# Shaping a minibinder against Ciona macrophage migration inhibitory factor

The target is macrophage migration inhibitory factor from the sea squirt Ciona. Its site combines a leucine-bearing helical surface with loops that mix charged and nonpolar side chains.

Target sequence: MPEITIQTNVSSDKIASDLQEIVVELVSQHLNKPKANICVTVLTDLWMSFGESEEPCACCTVTSIVDFNAETCEKLAALLMPPLQKALGVSGTRFYLQFHEITAGIMGFQGTTVKVVRERKQSS

The starting binder is a helical miniprotein of 72 residues: SEREAQLAEARRKLAALQEAHEQGSDAYPEILKDLQDYLIEVADDEDPDIREIFRQLIEVMYLHYKQQEAAQ

Predicted structure:
Amino acid sequence: MPEITIQTNVSSDKIASDLQEIVVELVSQHLNKPKANICVTVLTDLWMSFGESEEPCACCTVTSIVDFNAETCEKLAALLMPPLQKALGVSGTRFYLQFHEITAGIMGFQGTTVKVVRERKQSS
Amino acid sequence: SEREAQLAEARRKLAALQEAHEQGSDAYPEILKDLQDYLIEVADDEDPDIREIFRQLIEVMYLHYKQQEAAQ
């Protein structure tokens, strides 16, 4: 159930039209999640600064049911950030990626939690 | 059990991927895809044994990425 939000001051007309497909592929491949379960939000043309500059920058958050410990996140950042930087046209010194771990019991879906949805499928 | 069989298969595919990486095999991409497709099919992403297999998969992908980066 990954959710990815990208916030950037880069204009939508300067970003590849297939950015969402690129993000889905990267997340599916490196987090090993079905593409059907991935939600991507891209917020462009934002009034943002990074380091007291309004030059191109981005902040991305990945929320998923993954054990996001420091060692795993270091490796995931190395796998995810270079292609995202290229697709967004931002420097690696002006780009943050945050990892938010969530559990099935605190992720809402279909009027309940993912934990409950999974339990209903097992019992049917 | 079916779960034990699934874990054993996932571990066998991971071992094959590790070997392909270490040997510089041209089969690495196909072996990676095979493991990833299998884990998506059978994965319980809160199962500790599956989480450990996934952690090891991330490690192999990272080492492979770094090896290719250094070769450039």
């Amino acid at each position: 159930m990954p959710e990815i939000t990208i916030q950037t001051n880069v204009s939508s007309d300067k970003i590849a039209s297939d950015l969402q497909e690129i993000v889905v592929e990267l997340v599916s491949q490196h987090l090993n999640k079905p593409k059907a379960n991935i939600c991507v939000t891209v917020l462009t043309d934002l009034w943002m600064s990074f380091g007291e500059s309004e030059e191109p920058c981005a902040c991305c958050t990945v929320t998923s049911i993954v054990d996001f410990n420091a060692e795993t996140c270091e490796k995931l950042a190395a796998l995810l950030m270079p292609p995202l930087q290229k697709a967004l046209g931002v420097s690696g010194t002006r780009f943050y990626l945050q990892f938010h771990e969530i559990t099935a019991g605190i992720m809402g879906f279909q009027g309940t939690t993912v934990k409950v949805v999974r339990e209903r499928k097992q019992s049917s | 059990s079916e779960r034990e069989a699934q874990l054993a298969e996932a571990r066998r595919k991971l071992a094959a991927l590790q070997e392909a990486h270490e040997q510089g095999s041209d089969a690495y991409p196909e072996i990676l895809k095979d493991l990833q497709d299998y884990l998506i099919e059978v994965a319980d992403d809160e199962d500790p044994d599956i989480r450990e297999i996934f952690r090891q998969l991330i490690e192999v992908m990272y080492l492979h990425y770094k090896q290719q980066e250094a070769a450039q």

All structures and binding effects here are computed rather than measured. Each mutant is made from, and compared with, the best design so far, called the baseline.

## 1. Glu46 to Met and Leu57 to Tyr

What happens when the binder's loop residue Glu46 becomes Met and its third-helix Leu57 becomes Tyr? The mutant is predicted to bind worse and is dropped. Tyr57 gains a hydrogen bond to the backbone of target Gln29, but Met46 gives up the packing against target Ile65 and the bond to the backbone of target Ala104. The loop's loss may outweigh the gain, though neither mutation is tested alone.

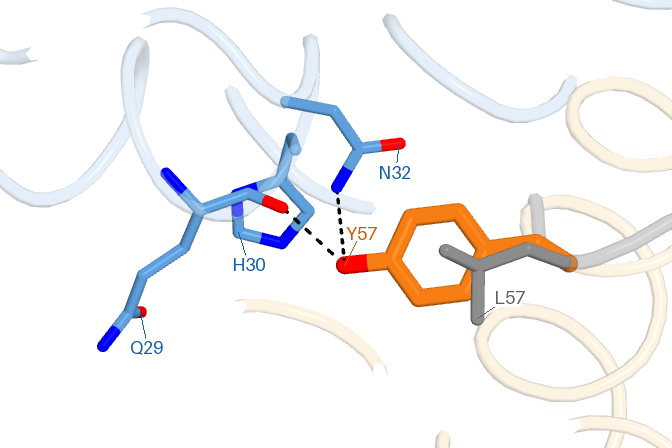
Leu57 to Tyr beside target Gln29, His30 and Asn32, with the old side chain gray, the new one orange and target residues blue. Each close-up shows one of several predicted models, with close polar atoms joined by dashes; the text counts only contacts that most of the models share.

## 2. Phe54 to Gln

How does Phe54 to Gln, in the third helix, fare? It is predicted to stabilize the complex and enters the baseline. The ring rests against target Leu31, Asn32 and Val66, whereas Gln only grazes the site, and binder Arg55 gains a salt bridge to target Asp67. A flexible amide may suit this partly polar spot better than a bulky ring.

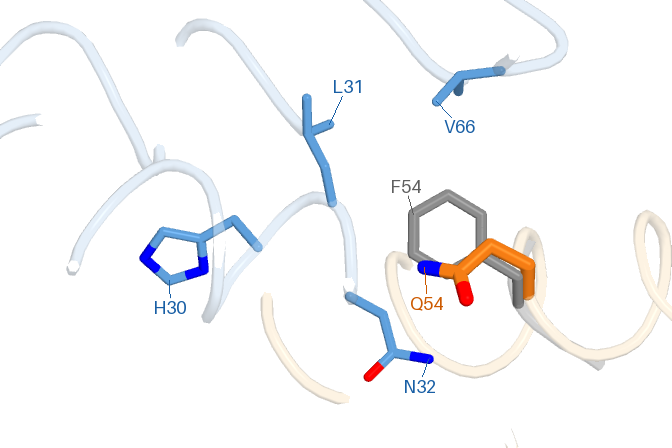
Phe54 to Gln near target His30, Leu31, Asn32 and Val66.

## 3. Arg51 to Leu

And Arg51 to Leu, one turn earlier? Predicted binding is worse, so Arg stays. Arg lies against target Asp67 and forms a salt bridge with target Glu101, while Leu merely brushes Asp67. This acidic patch appears to favor a long, positive side chain.

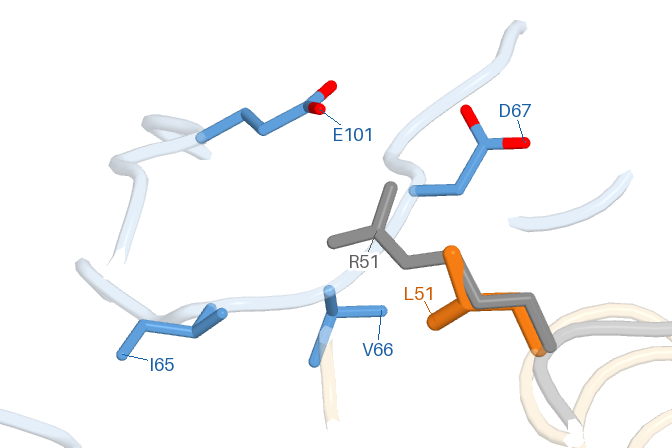
Arg51 to Leu with target Asp67 and Glu101.

## 4. Met61 to Ile and Tyr62 to Glu

What follows from Met61 to Ile with Tyr62 to Glu, further along that helix? The pair is predicted to destabilize the complex greatly and is discarded. In the baseline, Met61 touches target His30, and Tyr62 covers target Lys75 and Ala78. The mutant cannot be placed reliably on the target, so its contacts are unknown. Trading an aromatic surface for a charge is one possible cause.

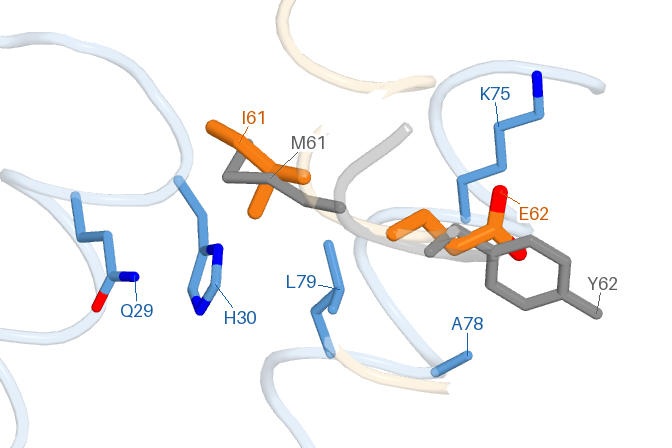
Met61 to Ile and Tyr62 to Glu near target His30, Lys75, Ala78 and Leu79.

## 5. Tyr65 to Leu

What does Tyr65 to Leu do, late in the third helix? This mutant is predicted to bind better and becomes the baseline. Tyr contacts target Leu79, while Leu reaches target Ala78 as well, suggesting that a compact aliphatic group fits this nonpolar patch more snugly. Binder Leu39 and Ile40 also gain packing against target Asn32 and Lys33, respectively.

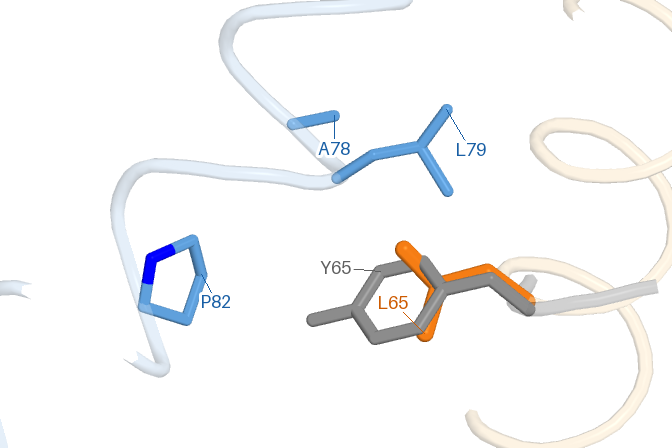
Tyr65 to Leu beside target Ala78, Leu79 and Pro82.

## 6. Met61 to Val

Does shortening binder Met61 to Val matter? Predicted binding hardly changes, and Met remains. Val keeps the contact Met now makes with target Leu79 but loses target His30, while binder Leu65 slips off target Ala78. Those losses seem tolerable.

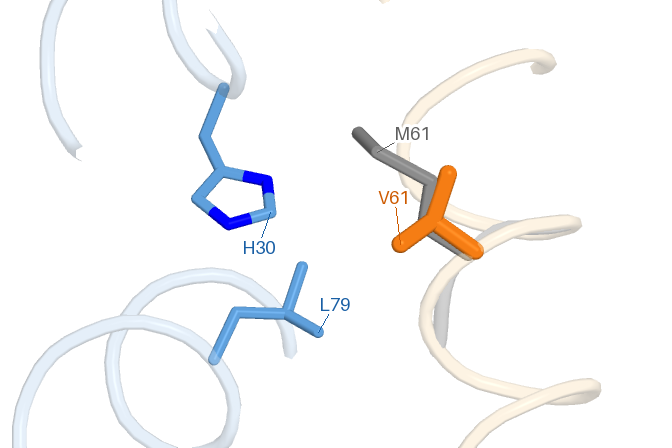
Met61 to Val with target His30 and Leu79.

## 7. Leu65 to Ile

What about changing binder Leu65 to Ile? The complex is predicted to be about as stable, so Leu is retained. Both isomers sit against target Ala78 and Leu79, which apparently accept either branching pattern.

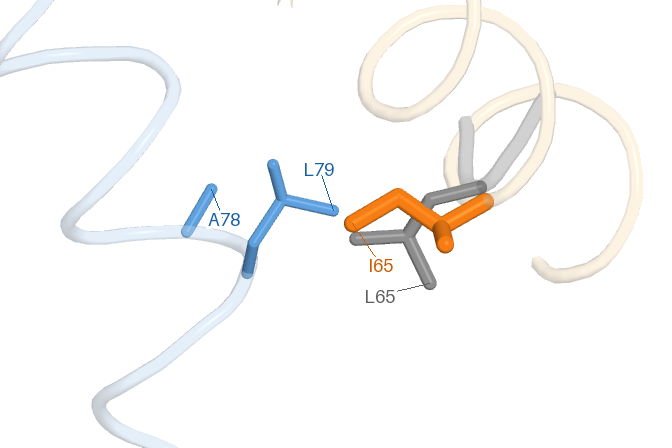
Leu65 to Ile beside target Ala78 and Leu79.

## 8. Asp45 to Gln

Back in the binder's loop, what comes of Asp45 to Gln? The mutant is predicted to bind far worse and is set aside. Asp forms salt bridges with target Lys33 and Arg118 and leans on target Ile65, whereas neutral Gln holds no lasting contact. A hydrogen bond that binder Gln54 makes in this baseline, to the backbone of target Leu31, also disappears. Lost charge pairing probably explains much of the cost.

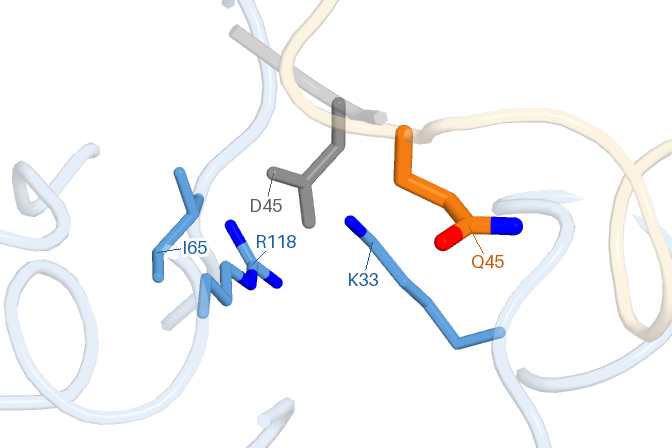
Asp45 to Gln near target Lys33, Ile65 and Arg118.

## 9. Glu46 to Gln

How does the neighboring mutation, Glu46 to Gln, compare? It leaves predicted binding essentially level, and the baseline stands. Gln still touches target Ile65 and bonds to the backbone of target Ala104, with some packing shifted to target Thr103. Hydrogen bonding seems to count for more than charge here.

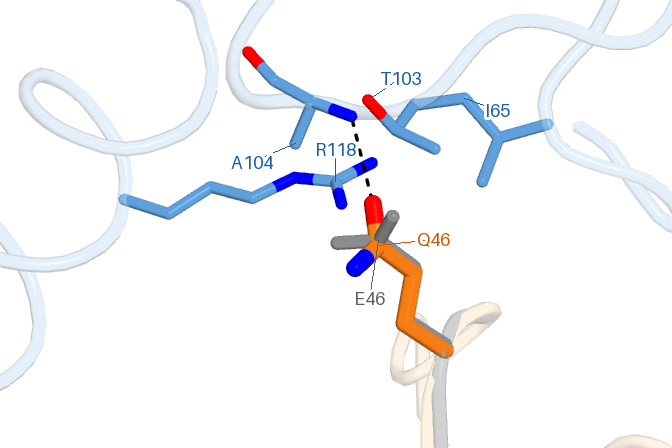
Glu46 to Gln with target Ile65, Thr103 and Ala104.

## 10. Asp45 to Glu and Leu57 to Val

What if the binder takes Asp45 to Glu together with Leu57 to Val? The combination is predicted to destabilize the complex and is not kept. Glu preserves the salt bridges to target Lys33 and Arg118, but Val loses a faint contact with target Asn32, and binder Leu39 and Ile40 lose their packing on target Asn32 and Lys33. The longer acid may shift the fit, although either mutation could be responsible.

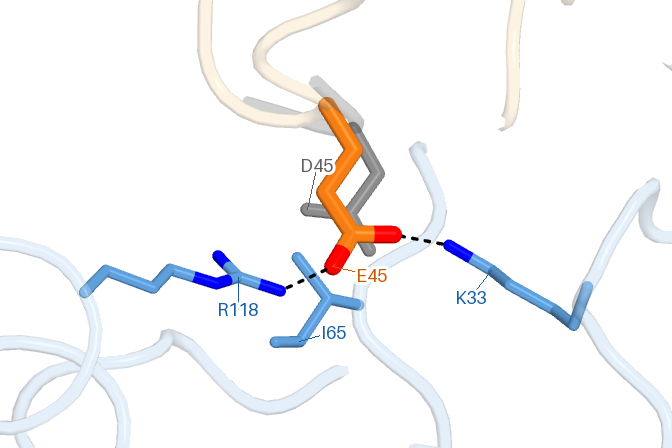
Asp45 to Glu beside target Lys33, Ile65 and Arg118.

## 11. Ile58 to Met

In the middle of the third helix, what does Ile58 to Met bring? Worse binding is predicted, so Ile stays. Met keeps Ile's contact with target Leu76 and adds target Thr72, yet binder Gln54 and Arg55 lose their polar links to target Leu31 and Asp67. The longer chain may nudge the helix out of position.

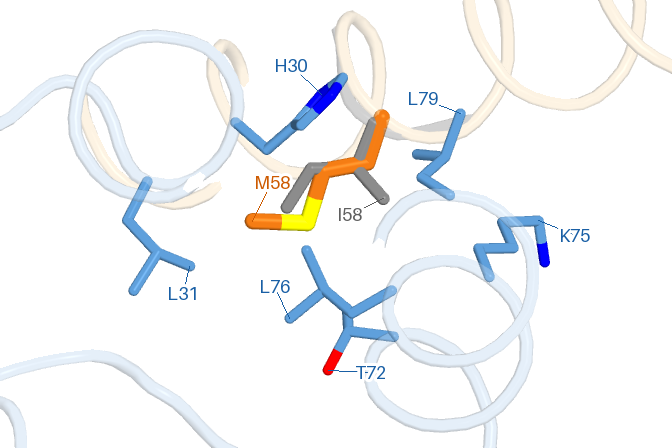
Ile58 to Met near target Leu31, Thr72 and Leu76.

## 12. Met61 to Lys

What is the effect of a charge introduced by binder Met61 to Lys? Predicted stability is about the same, and Met is retained. Lys still lies against target His30 and Leu79 and adds hydrogen bonds to His30 and the backbone of target Gln29. Binder Gln36 and Gln54 lose their bonds to the target backbone, so gains and losses may cancel.

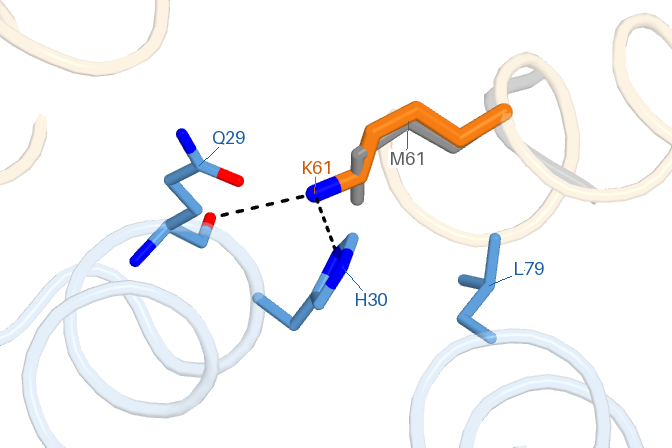
Met61 to Lys with target Gln29, His30 and Leu79.

## 13. Arg12 to Ala and Ile50 to Trp

What of Arg12 to Ala in the first helix, with Ile50 to Trp in the third? Together they are predicted to stabilize the complex, and both join the baseline. Neither position touches the target consistently, before or after, so contacts do not explain the gain, and neither mutation can take sole credit.

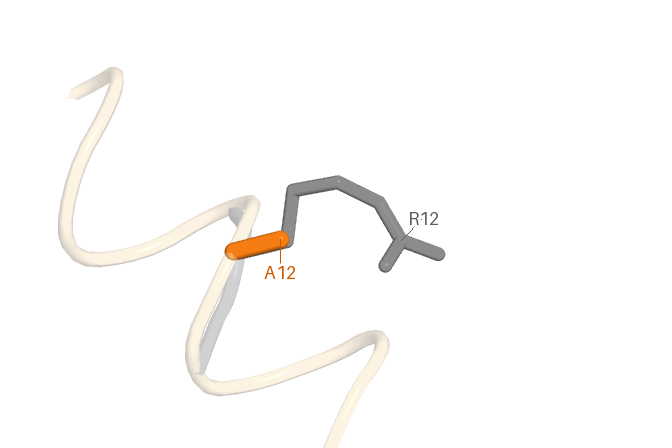
Arg12 to Ala, with no target residue close enough to draw.

## 14. Ile58 to Phe

How does the site respond to binder Ile58 to Phe? The mutant is predicted to bind worse and is dropped. The ring extends beyond target Leu76 to Val66 and Thr72. Binder Arg55 gains a salt bridge to target Glu71, but binder Glu59 also comes near that acid, which may repel it. As with Met, a wider reach does not seem to mean a better fit.

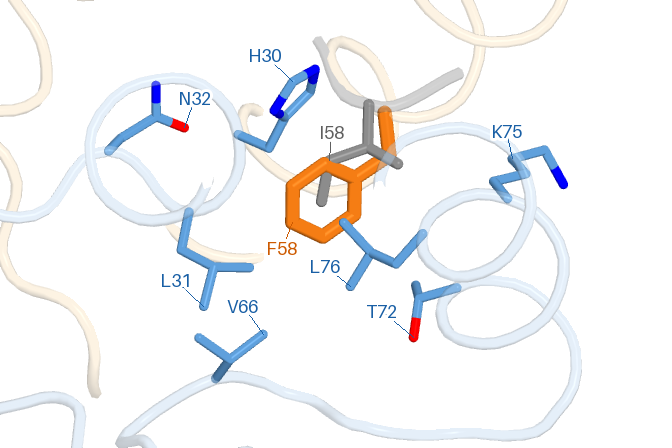
Ile58 to Phe beside target Val66, Thr72 and Leu76.

## 15. Glu46 to Pro and Glu59 to Arg

Where does Glu46 to Pro in the loop, plus Glu59 to Arg in the third helix, lead? A large destabilization of the complex is predicted, and neither is kept. Arg59 rests on target Lys75 as Glu does. Pro46 loses target Ile65 and Ala104 and only skims target Arg118. Proline's side chain cannot hydrogen bond, and its ring may distort the loop.

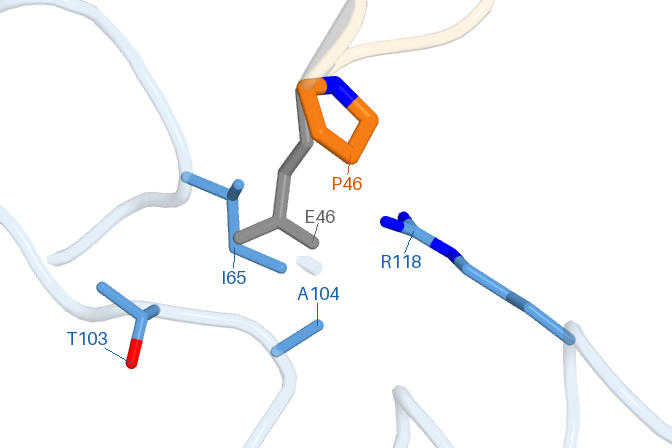
Glu46 to Pro near target Ile65, Thr103, Ala104 and Arg118.

## 16. Glu59 to Arg

What does binder Glu59 to Arg do alone? Predicted binding is virtually unchanged, and Glu stays. Contact with target Lys75 survives the charge reversal. This points to Pro46 as the main cause of the previous mutant's decline.

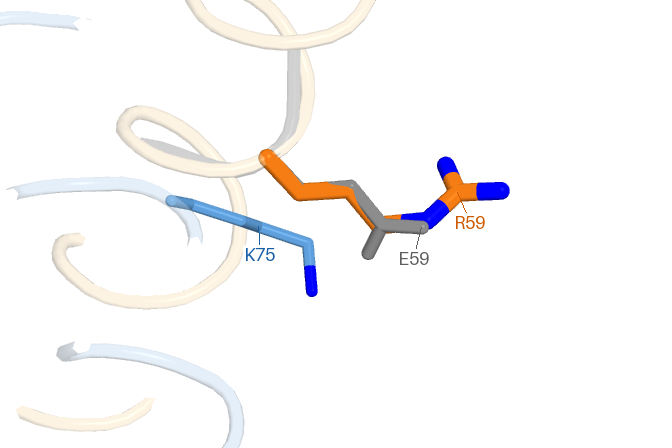
Glu59 to Arg with target Lys75.

## 17. Glu59 to Gln

And the neutral option, Glu59 to Gln? It is predicted to bind about as well as the baseline, which stands. Gln keeps the packing on target Lys75 and adds a hydrogen bond, while binder Ile58 also touches that lysine. Competition from water may limit what such a bond is worth.

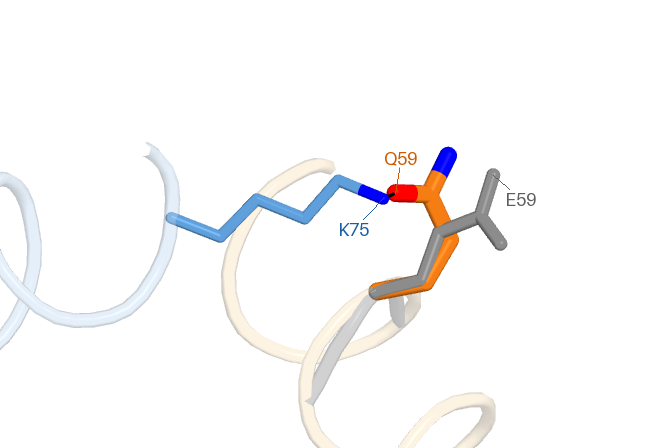
Glu59 to Gln beside target Lys75.

## 18. Asp45 to Phe

What happens in the binder's loop with Asp45 to Phe? The mutation is predicted to destabilize the complex, so Asp remains. Phe settles against target Asn32, abandoning target Ile65 and the salt bridges to target Lys33 and Arg118. That packing, and a new hydrogen bond from binder Gln54 to the same asparagine, may explain why the penalty is milder than with Gln45.

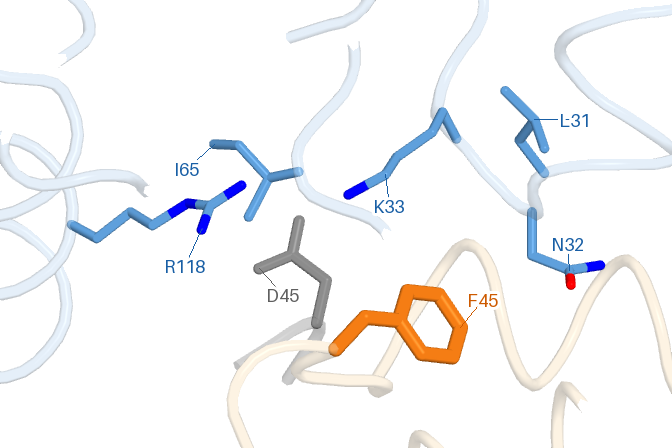
Asp45 to Phe near target Asn32, Lys33, Ile65 and Arg118.

## The resulting design and what the target favors

The best design is the mutant from step 13, carrying Arg12 to Ala, Ile50 to Trp, Phe54 to Gln and Tyr65 to Leu. It is predicted to bind far better than the start, with a confidently modelled interface.

Final sequence: SEREAQLAEARAKLAALQEAHEQGSDAYPEILKDLQDYLIEVADDEDPDWREIQRQLIEVMYLHLKQQEAAQ

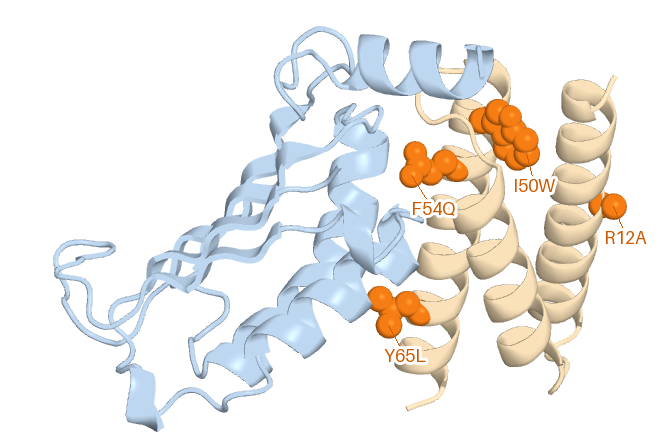
The final complex, with the target pale blue, the binder pale orange and side chains that differ from the start as orange spheres.

In the binder's loop, the predictions favor an acid at 45, with Asp pairing with target Lys33 and Arg118, and Glu or Gln at 46 to bond to the backbone of target Ala104. In the second helix, Gln36, Leu39 and Ile40 meet the target's stretch from Gln29 to Pro34, though no mutant tests them.

Along the third helix, they favor Arg51 facing target Asp67 and Glu101, Gln over Phe at 54, Ile58 against target Leu76, and Leu or Ile at 65 against target Ala78 and Leu79. Binder position 59 accepts Glu, Gln or Arg, and 61 accepts Met, Val or Lys. That tolerance hints, without proof, that Tyr62 is worth keeping. Ala12 and Trp50 are supported only as a pair.

The predictions argue against removing the charge at binder position 45 or 51, placing Pro at 46, or putting Met or Phe at 58, even where the replacement makes new contacts.